Student: Which surface of the target does the binder cover? The target is a DUF1642 domain-containing protein from Pyramidobacter, and the binder is a 67-residue minibinder.

Target: MTNDEYARLQEMWLNATGVKEGSWVKVARAAKSHESGWNNSWMSEMNALVGRTVRVKDNRFAQGICLAISEHSSPFYAFPFFVLEPAEELKPEKYRFEPFERVLMRDTDDEAWRANVFGRYIKDSRFPHECVNNAWKQCIPYAGHEHLLGTSDEPEDWEKYYDKE

Starting binder: REDAAYALLEIIVEYIEAGGGFDAEEVEKMLDRFAEILEENKDHPKYEEMKAAYEEILKEFEEAMKQ

This is the structural model for those sequences.
């Protein structure tokens, strides 16, 4: 595989995954230097990132995807796309719903909050809050939010449950 | 205990009101869903309480369907 063919595949992978500057990725394995048209070398220092989730800095085309660079980092490292997996942002833990927990749920910001019973969270689902009655995009605990039932009002502590992006 | 049974009954009532009437198939789906949650969470501290609530509600539902 040529370096140009690699760069095209990397661009396709970026488009398909939505990975871009600021995205989080996991380094799933090491690569061999120049593996599969990747126009870069695997340095021993890069082994320390294997198994870790790091942020994307920029796209270096055939040289790979630049990760985890702070303004103080040296040396600079770019990784081939085929060792990267899209990952969740490393941020403070959101509220964890318990099975059988009474909740309020809805799908859009303008819908009324309705009562439900939480079952489980399904990662990567369009409707990850699986409840007794269907699955929903938005879910908050009933405890402390009883006044929201039947309203479309936003809870004061919204950030505990969702990122708006 | 009572909170759990109340919550499940409240969901069924809200579904009926939101949907404009009772639909036995949809209520049965909700009960089936609750049973799945029970099966997945047998080690949960509230399991026995929730199972008892489910069985009581299922009995009430089955009695209603005889009519």
């Amino acid at each position: 595989m040529t370096n140009d063919e690699y760069a095209r595949l990397q661009e396709m992978w970026l488009n398909a995954t939505g990975v871009k500057e600021g995205s989080w990725v996991k380094v799933a394995r090491a690569a061999k230097s120049h593996e599969s048209g990747w126009n870069n070398s695997w340095m021993s220092e890069m082994n320390a990132l294997v198994g870790r989730t790091v942020r994307v800095k920029d796209n270096r085309f055939a040289q790979g995807i630049c990760l985890a660079i702070s303004e103080h980092s040296s040396p600079f490292y770019a990784f081939p796309f085929f060792v990267l997996e899209p990952a969740e942002e490393l941020k403070p833990e959101k509220y964890r719903f318990e099975p059988f927990e009474r909740v309020l749920m809805r799908d859009t910001d303008d819908e009324a909050w309705r009562a439900n019973v939480f079952g489980r969270y399904i990662k990567d689902s369009r409707f990850p809050h699986e409840c007794v009655n269907n699955a929903w995009k938005q879910c908050i605990p009933y405890a402390g939010h009883e006044h929201l039932l039947g309203t479309s009002d936003e809870p004061e502590d919204w950030e505990k449950y969702y990122d708006k992006e | 205990r009572e909170d759990a049974a109340y919550a499940l009954l409240e969901i069924i009532v809200e579904y009926i009101e939101a949907g404009g009437g009772f639909d036995a198939e949809e209520v049965e789906k909700m009960l089936d869903r609750f049973a799945e949650i029970l099966e997945e969470n047998k080690d949960h501290p509230k399991y026995e309480e929730m199972k008892a609530a489910y069985e009581e509600i299922l009995k009430e539902f089955e009695e209603a369907m005889k009519q």

Tutor: It covers a patch of strands and loops, with nonpolar F100, V117 and V132 bordered by charged E98, R102, R114, R120 and E130. The binder's first two helices lie across it, while the following loop and third helix approach F100. Every structure and binding effect here comes from prediction rather than measurement.

Student: Is a variant with E10T, F34H, E40D and N41T predicted to bind more weakly than the starting design, or more strongly?

Tutor: More weakly, the prediction says. Originally, the binder's F34 packs on target F100 and V132, N41 rests on P99 and F100, and E10 and E40 form salt bridges with R102 and R120. The variant has no reliable pose. Polar histidine may suit the greasy patch poorly, but no substitution is isolated.

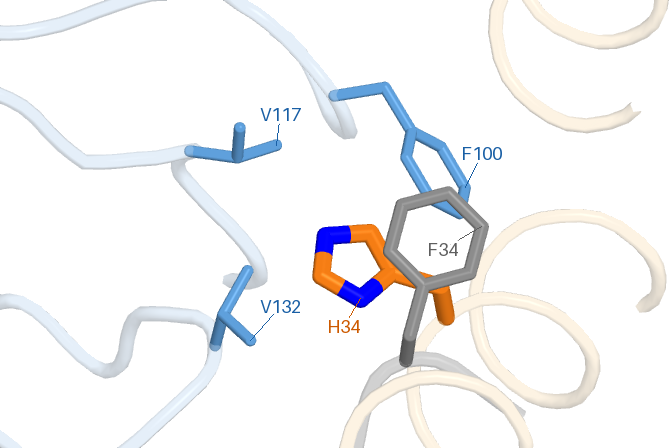
F34H near target F100, V117 and V132, with the old side chain gray, the new one orange and target residues blue. Only one of the repeated predictions is pictured each time, with dashes for its possible hydrogen bonds; the text follows the consensus of the predictions, so the two can differ.

Student: Do Y6W, E14D, F34Q and M50W damage the interface?

Tutor: Yes, predicted binding suffers, and the binder's placement becomes uncertain. Its Y6 starts against target R102, E14 near R114 and A115, and both F34 and M50 against F100. Glutamine makes position 34 polar, and tryptophan may crowd position 50.

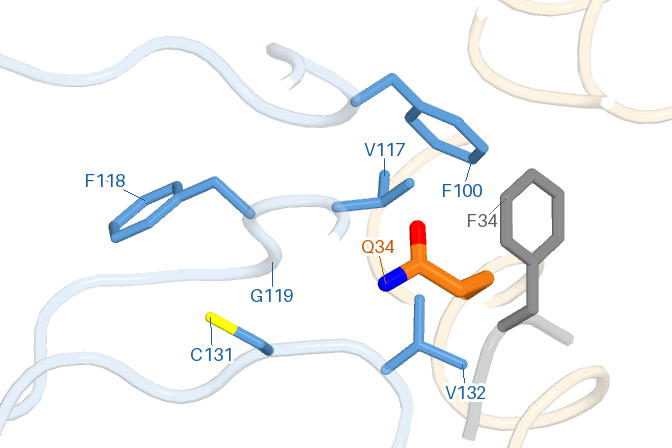
F34Q beside target F100, V117 and V132.

Student: Does the pair E14D and E40D hurt binding?

Tutor: No, predicted binding is essentially unchanged, so the starting design remains the current lead. Neither shorter acid keeps steady contact with the target. The binder's salt bridges from position 40 to R120 and from R33 to E130 both disappear, suggesting that they contribute little here.

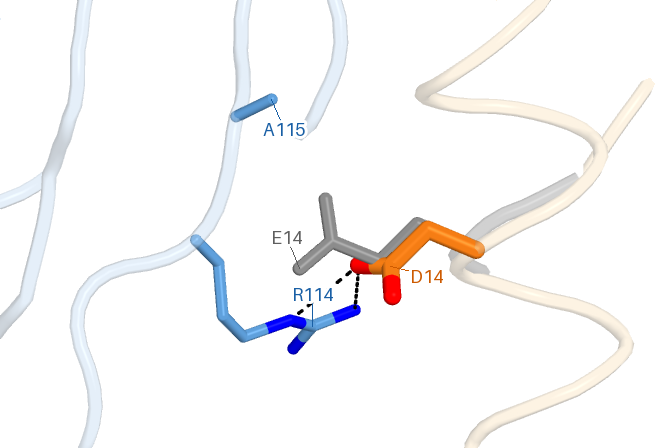
E14D near target R114 and A115.

Student: Is D3E predicted to be affinity-enhancing, affinity-reducing or neutral?

Tutor: Neutral in the model, and it is not kept. Neither acid at this early position in the first helix makes lasting contact with the target.

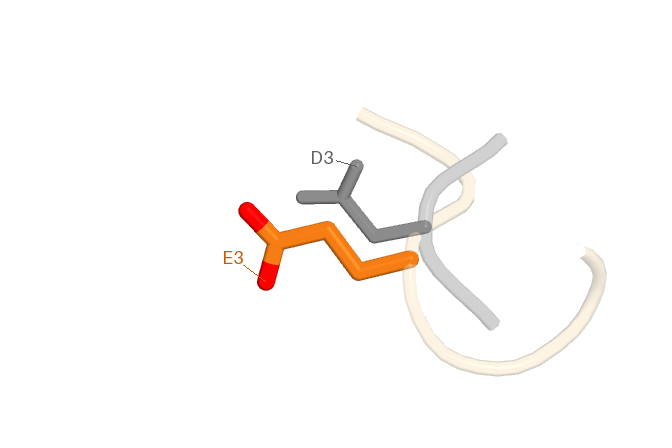
D3E, with no target residue close enough to draw.

Student: Is binding preserved, improved or reduced after Y6E, E10A, Y15V and M30I?

Tutor: Improved, by prediction, and this becomes the current lead. Binder positions 6 and 10 give up their packing and salt bridge with target R102. V15 grazes N133 as tyrosine did, I30 takes over methionine's packing on V132 and N133, and binder A4 now meets F100. Smaller side chains may let the first helix settle better, though the credit belongs to the whole set.

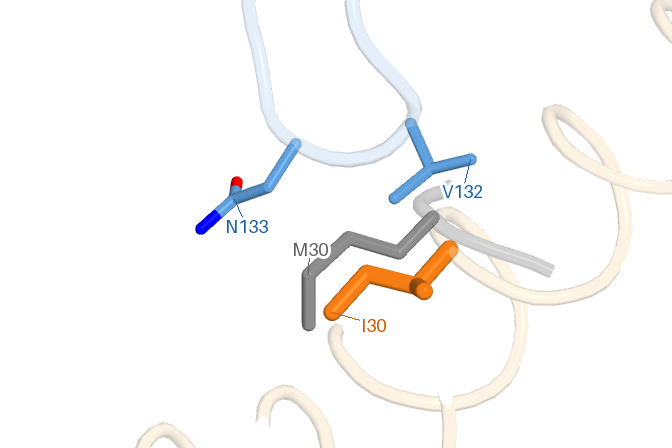
M30I against target V132 and N133.

Student: Up, down or flat: how do L8A and N41D affect binding?

Tutor: Sharply down in the prediction, with no trustworthy pose. In the current lead, L8 only brushes target V117 and V132, while N41 packs on P99 and F100. Aspartate would put a charge against those nonpolar rings, and alanine might weaken the binder's own core.

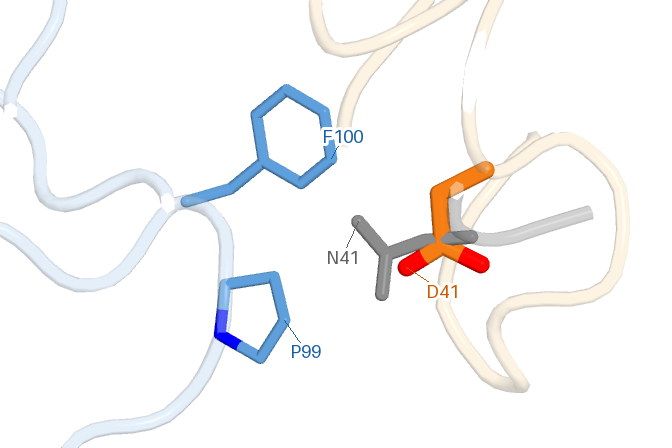
N41D beside target P99 and F100.

Student: Would a variant with E2L, F34V, I37S and E40D be expected to bind more weakly or more strongly?

Tutor: Much more weakly, the prediction suggests. Binder E2 has no steady target contact, and E40D was tolerated earlier. That points toward F34 and I37, which both cover target F100 and V132, with I37 also lying on G119. Valine and serine offer less nonpolar surface, although the new arrangement is too uncertain to inspect.

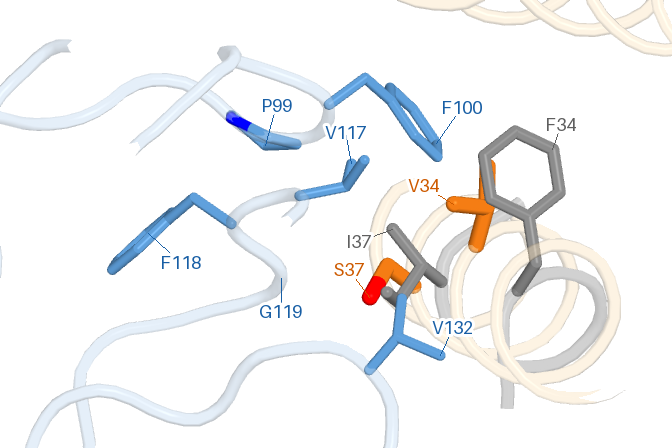
I37S and F34V over target F100, G119 and V132.

Student: Can you tell me whether E40Q damages the interface?

Tutor: No, binding is expected to hold, and the current lead stays. Uncharged glutamine gives up the salt bridge and only skims target R120, while binder E14 gains a bridge to R114. The R120 pairing again looks dispensable.

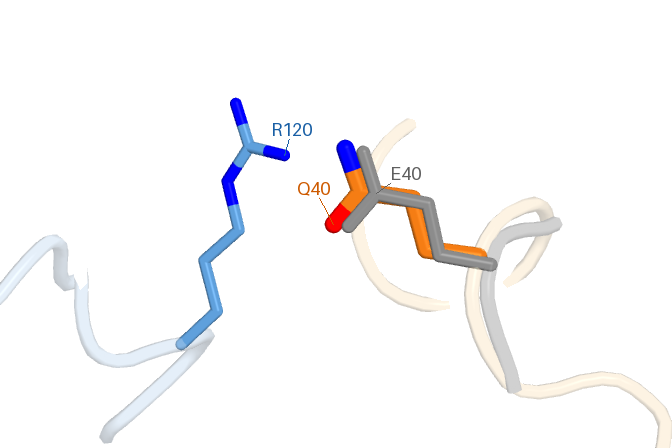
E40Q next to target R120.

Student: Do R33M, E40S, H44Q and M50I hurt binding?

Tutor: Yes, badly, according to the model, which cannot place this binder with confidence. The step removes the charges that pair with target E130 and R120. It also replaces H44, which hydrogen-bonds to E98 and packs on P99 and F100, and puts a branched residue beside F100 at position 50. Since those salt bridges were lost harmlessly before, the changes around F100 seem likelier causes.

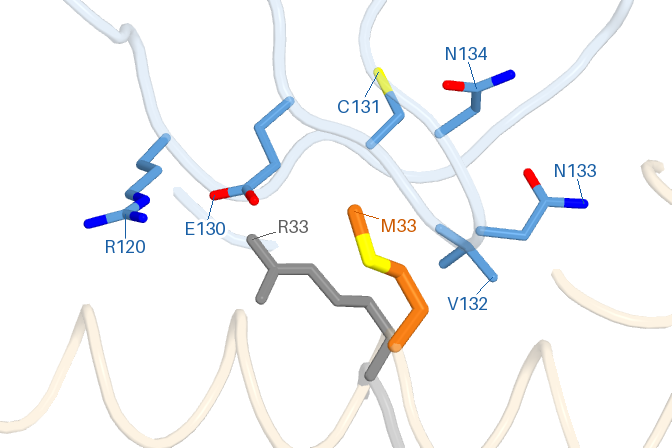
R33M near target R120, E130 and V132.

Student: How would you classify I30Y with M50V for predicted affinity?

Tutor: Predicted to be strongly affinity-reducing, with no dependable pose. Tyrosine may be too bulky where binder I30 meets target V132 and N133. Valine, branched close to the backbone, may fit poorly in the helix where M50 meets F100.

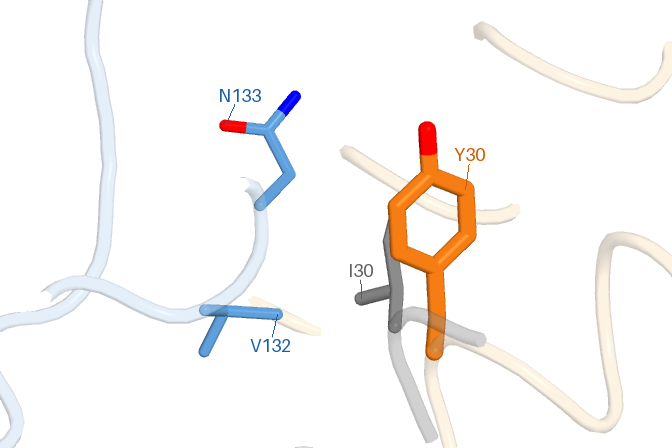
I30Y beside target V132 and N133.

Student: Following I37T and N41V, is binding preserved, improved or reduced?

Tutor: Greatly reduced in the calculation, and the pose is doubtful. Threonine brings a hydroxyl to where binder I37 covers target F100, G119 and V132. Valine replaces the N41 amide beside P99 and F100, possibly disturbing the binder's loop as well.

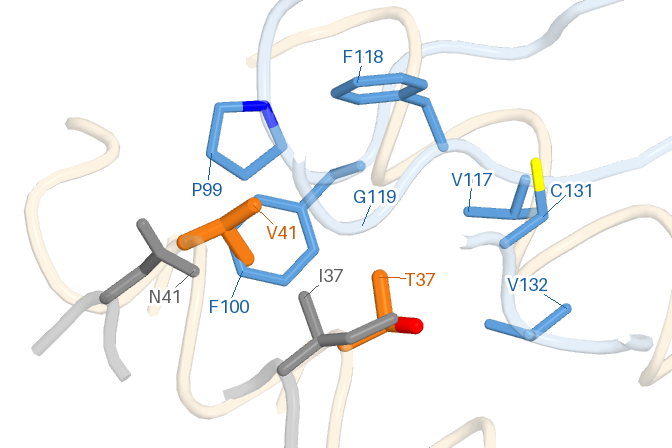
I37T and N41V, laid onto the earlier design's pose, near target P99, F100, G119 and V132.

Student: Does binding go up, down or stay flat with I30G and E40R?

Tutor: Down, as modelled. Glycine removes the side chain that packs on target V132 and N133 and tends to loosen a helix. Arginine at binder position 40 would face the like charge of R120. Without a convincing pose, both explanations remain inferences.

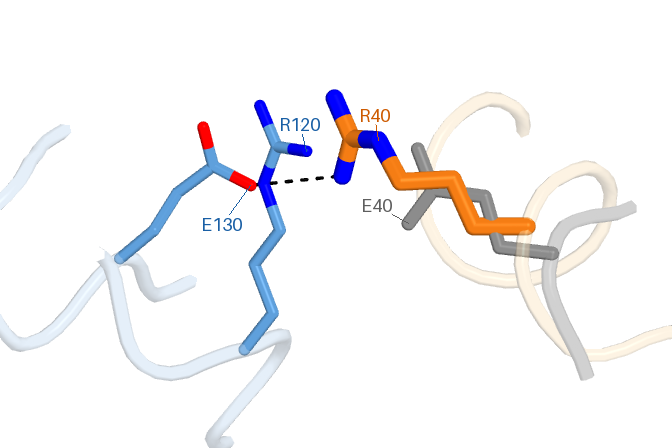
E40R near target R120 and E130.

Student: Would A7V, I30A, R33E and E40Q be expected to make a weaker binder or a stronger one?

Tutor: Weaker, by prediction, and its position on the target is unresolved. E40Q alone was neutral. Binder R33 pairs with target E130, so glutamate could turn attraction into repulsion. Alanine at 30 offers less to V132 and N133, and valine adds bulk where A7 meets R102.

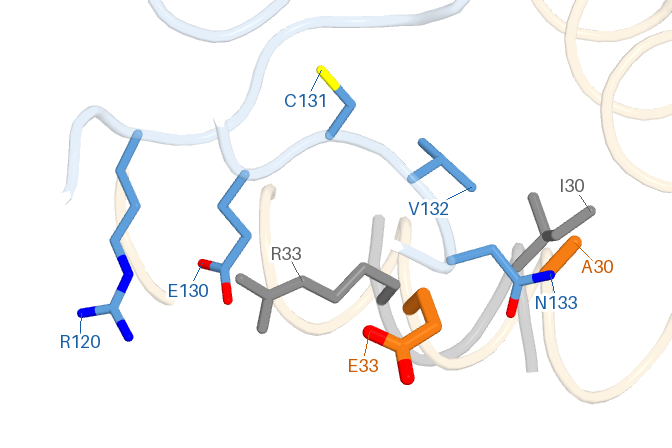
R33E and I30A near target E130, V132 and N133.

Student: Is the interface damaged by A4G and L8E?

Tutor: Yes, binding is expected to suffer. The binder shifts, and neither new residue holds contact with the target. A4's packing on F100 goes, as do A7's on R102 and I11's on A115 and N116. A flexible glycine, plus a charge replacing the leucine near V117 and V132, may unseat the first helix.

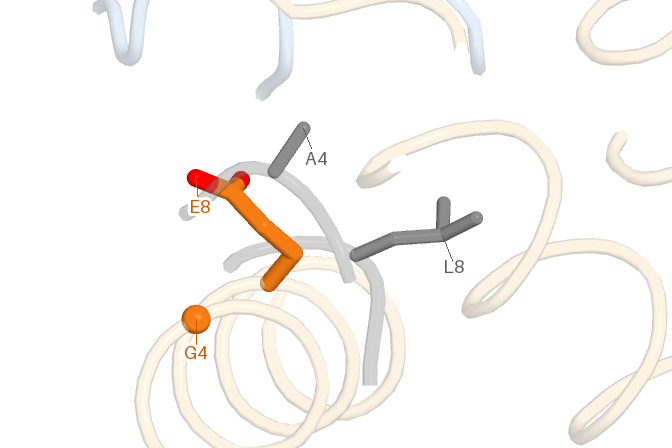
L8E and A4G, with the old binder laid onto the new pose and no target residue close enough to draw.

Student: Does combining I11V and E14D hurt binding?

Tutor: No, it is predicted to help, and both substitutions enter the current lead. Binder I11 packs on target A115, N116 and V117, whereas V11 packs on N116 and V132. D14 lightly touches R114 and A115, and binder A4 leaves F100. These contacts do not clearly explain the gain. E14D was in a neutral pair earlier, which hints at valine, but the background differs.

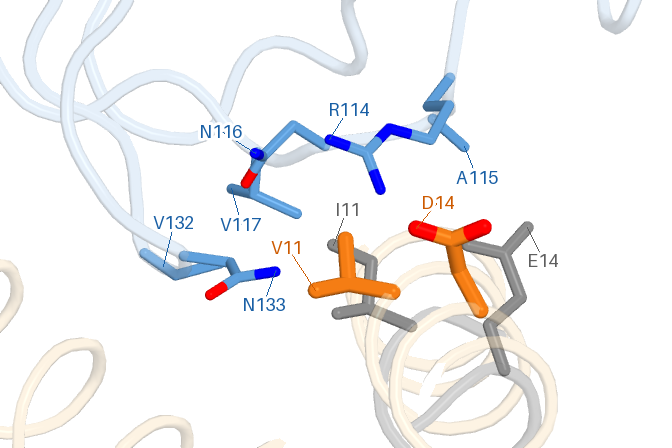
I11V and E14D near target R114, A115, N116, V117 and V132.

Student: Would you class M50A as enhancing, reducing or neutral for predicted affinity?

Tutor: Strongly enhancing in the prediction, so it joins the current lead. Alanine still packs on target F100. Elsewhere, binder V11 moves from V132 to V117, V15 packs on N133, and D14 forms a salt bridge with R114, while R33 loses its packing on E130. A small, helix-friendly residue may let the binder seat better around F100. That fits the losses in sets containing tryptophan, isoleucine or valine here.

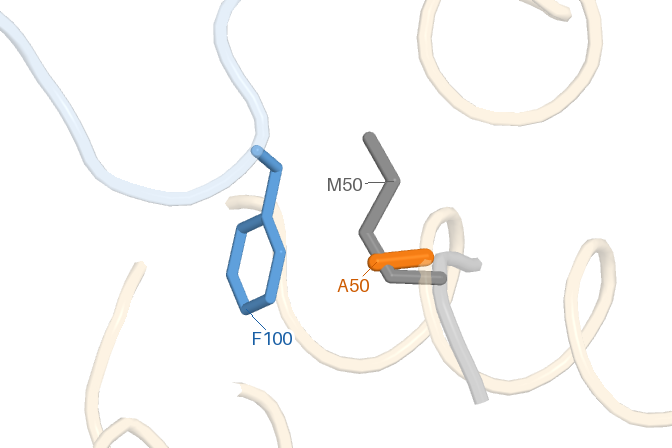
M50A against target F100.

Student: Do E6L, D14Q, F34V and I37M leave binding preserved, improved or reduced?

Tutor: Heavily reduced, the model indicates. Binder F34 spans target F100, V117 and V132, but valine reaches only V132. M37 keeps isoleucine's partners, and L6 loses a faint touch on R102. Q14 trades the R114 salt bridge for a hydrogen bond to the A115 backbone, and binder V11 slips from V117 to V132. Losing the aromatic ring is a plausible cause, though it is not isolated.

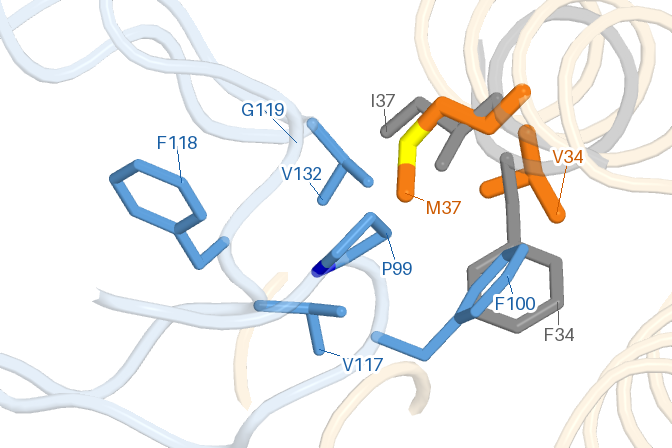
I37M and F34V over target F100, V117, G119 and V132.

Student: Up, down or flat for L8V, I30W, H44K and K46W?

Tutor: Far down by prediction, with no credible pose. Tryptophan may overcrowd binder I30's place on target V132 and N133. Lysine could pair with E98 but lacks H44's ring for packing on P99 and F100. Binder L8 and K46 only graze V117 and F100 respectively, so their share is unclear.

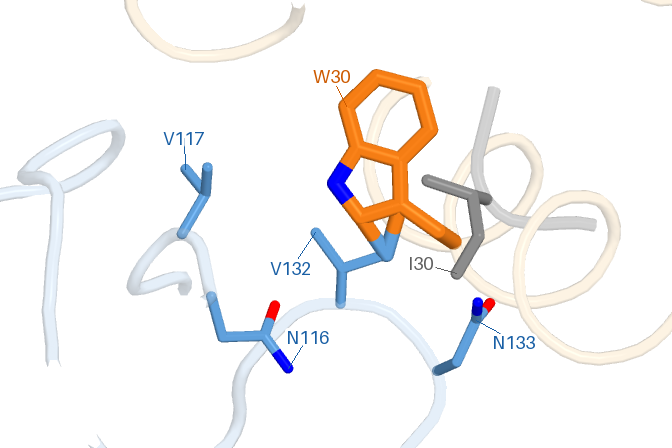
I30W near target N116, V117, V132 and N133.

Student: Is the K46V variant predicted to bind more weakly than the current lead, or more strongly?

Tutor: More weakly, as modelled. Valine packs on target F100, which lysine only brushes, so the added contact does not explain the loss. Perhaps the binder's loop prefers a flexible, charged residue.

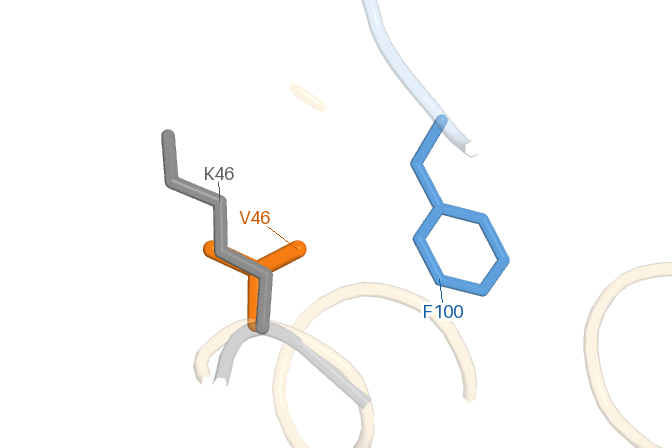
K46V beside target F100.

Student: Which design comes out best overall?

Tutor: The one carrying Y6E, E10A, I11V, E14D, Y15V, M30I and M50A. It is predicted to bind far better than the start, with a confidently modelled interface.

Final binder: REDAAEALLAVIVDVIEAGGGFDAEEVEKILDRFAEILEENKDHPKYEEAKAAYEEILKEFEEAMKQ

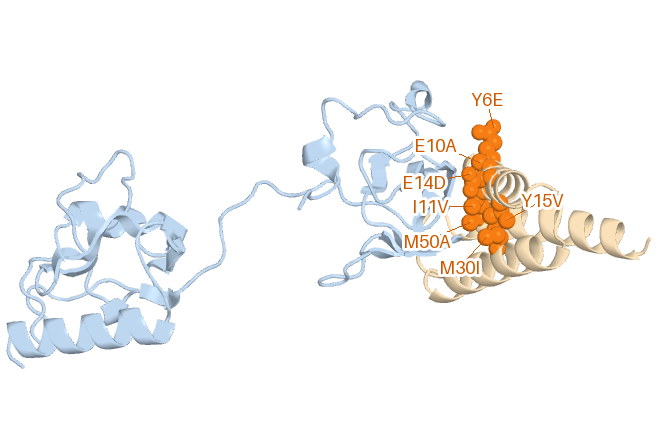
The final complex, with the target pale blue, the binder pale orange and side chains that differ from the start as orange spheres.

Student: What does this target want from a binder?

Tutor: The predictions favor close nonpolar packing over target F100, V117 and V132. On the binder, that means aromatic F34, aliphatic I37 and L38, and a medium-sized hydrophobic residue at 30. N41 and H44 cover target P99 and F100, with H44 also hydrogen-bonding to E98. The clearest single preference is alanine at binder position 50. Along the first helix, compact A7, V11 and V15 meet target R102, N116, V117 and N133.

At the rim, binder D14 and R33 pair with target R114 and E130, while the salt bridges to R102 and R120 appear expendable. The predictions discourage small or polar replacements at 34 and 37, very large or tiny residues at 30, bulk at 50, replacing L8, and like charges facing R120 or E130, though those warnings rest on combined substitutions. They also disfavor valine at 46, despite its extra contact with F100.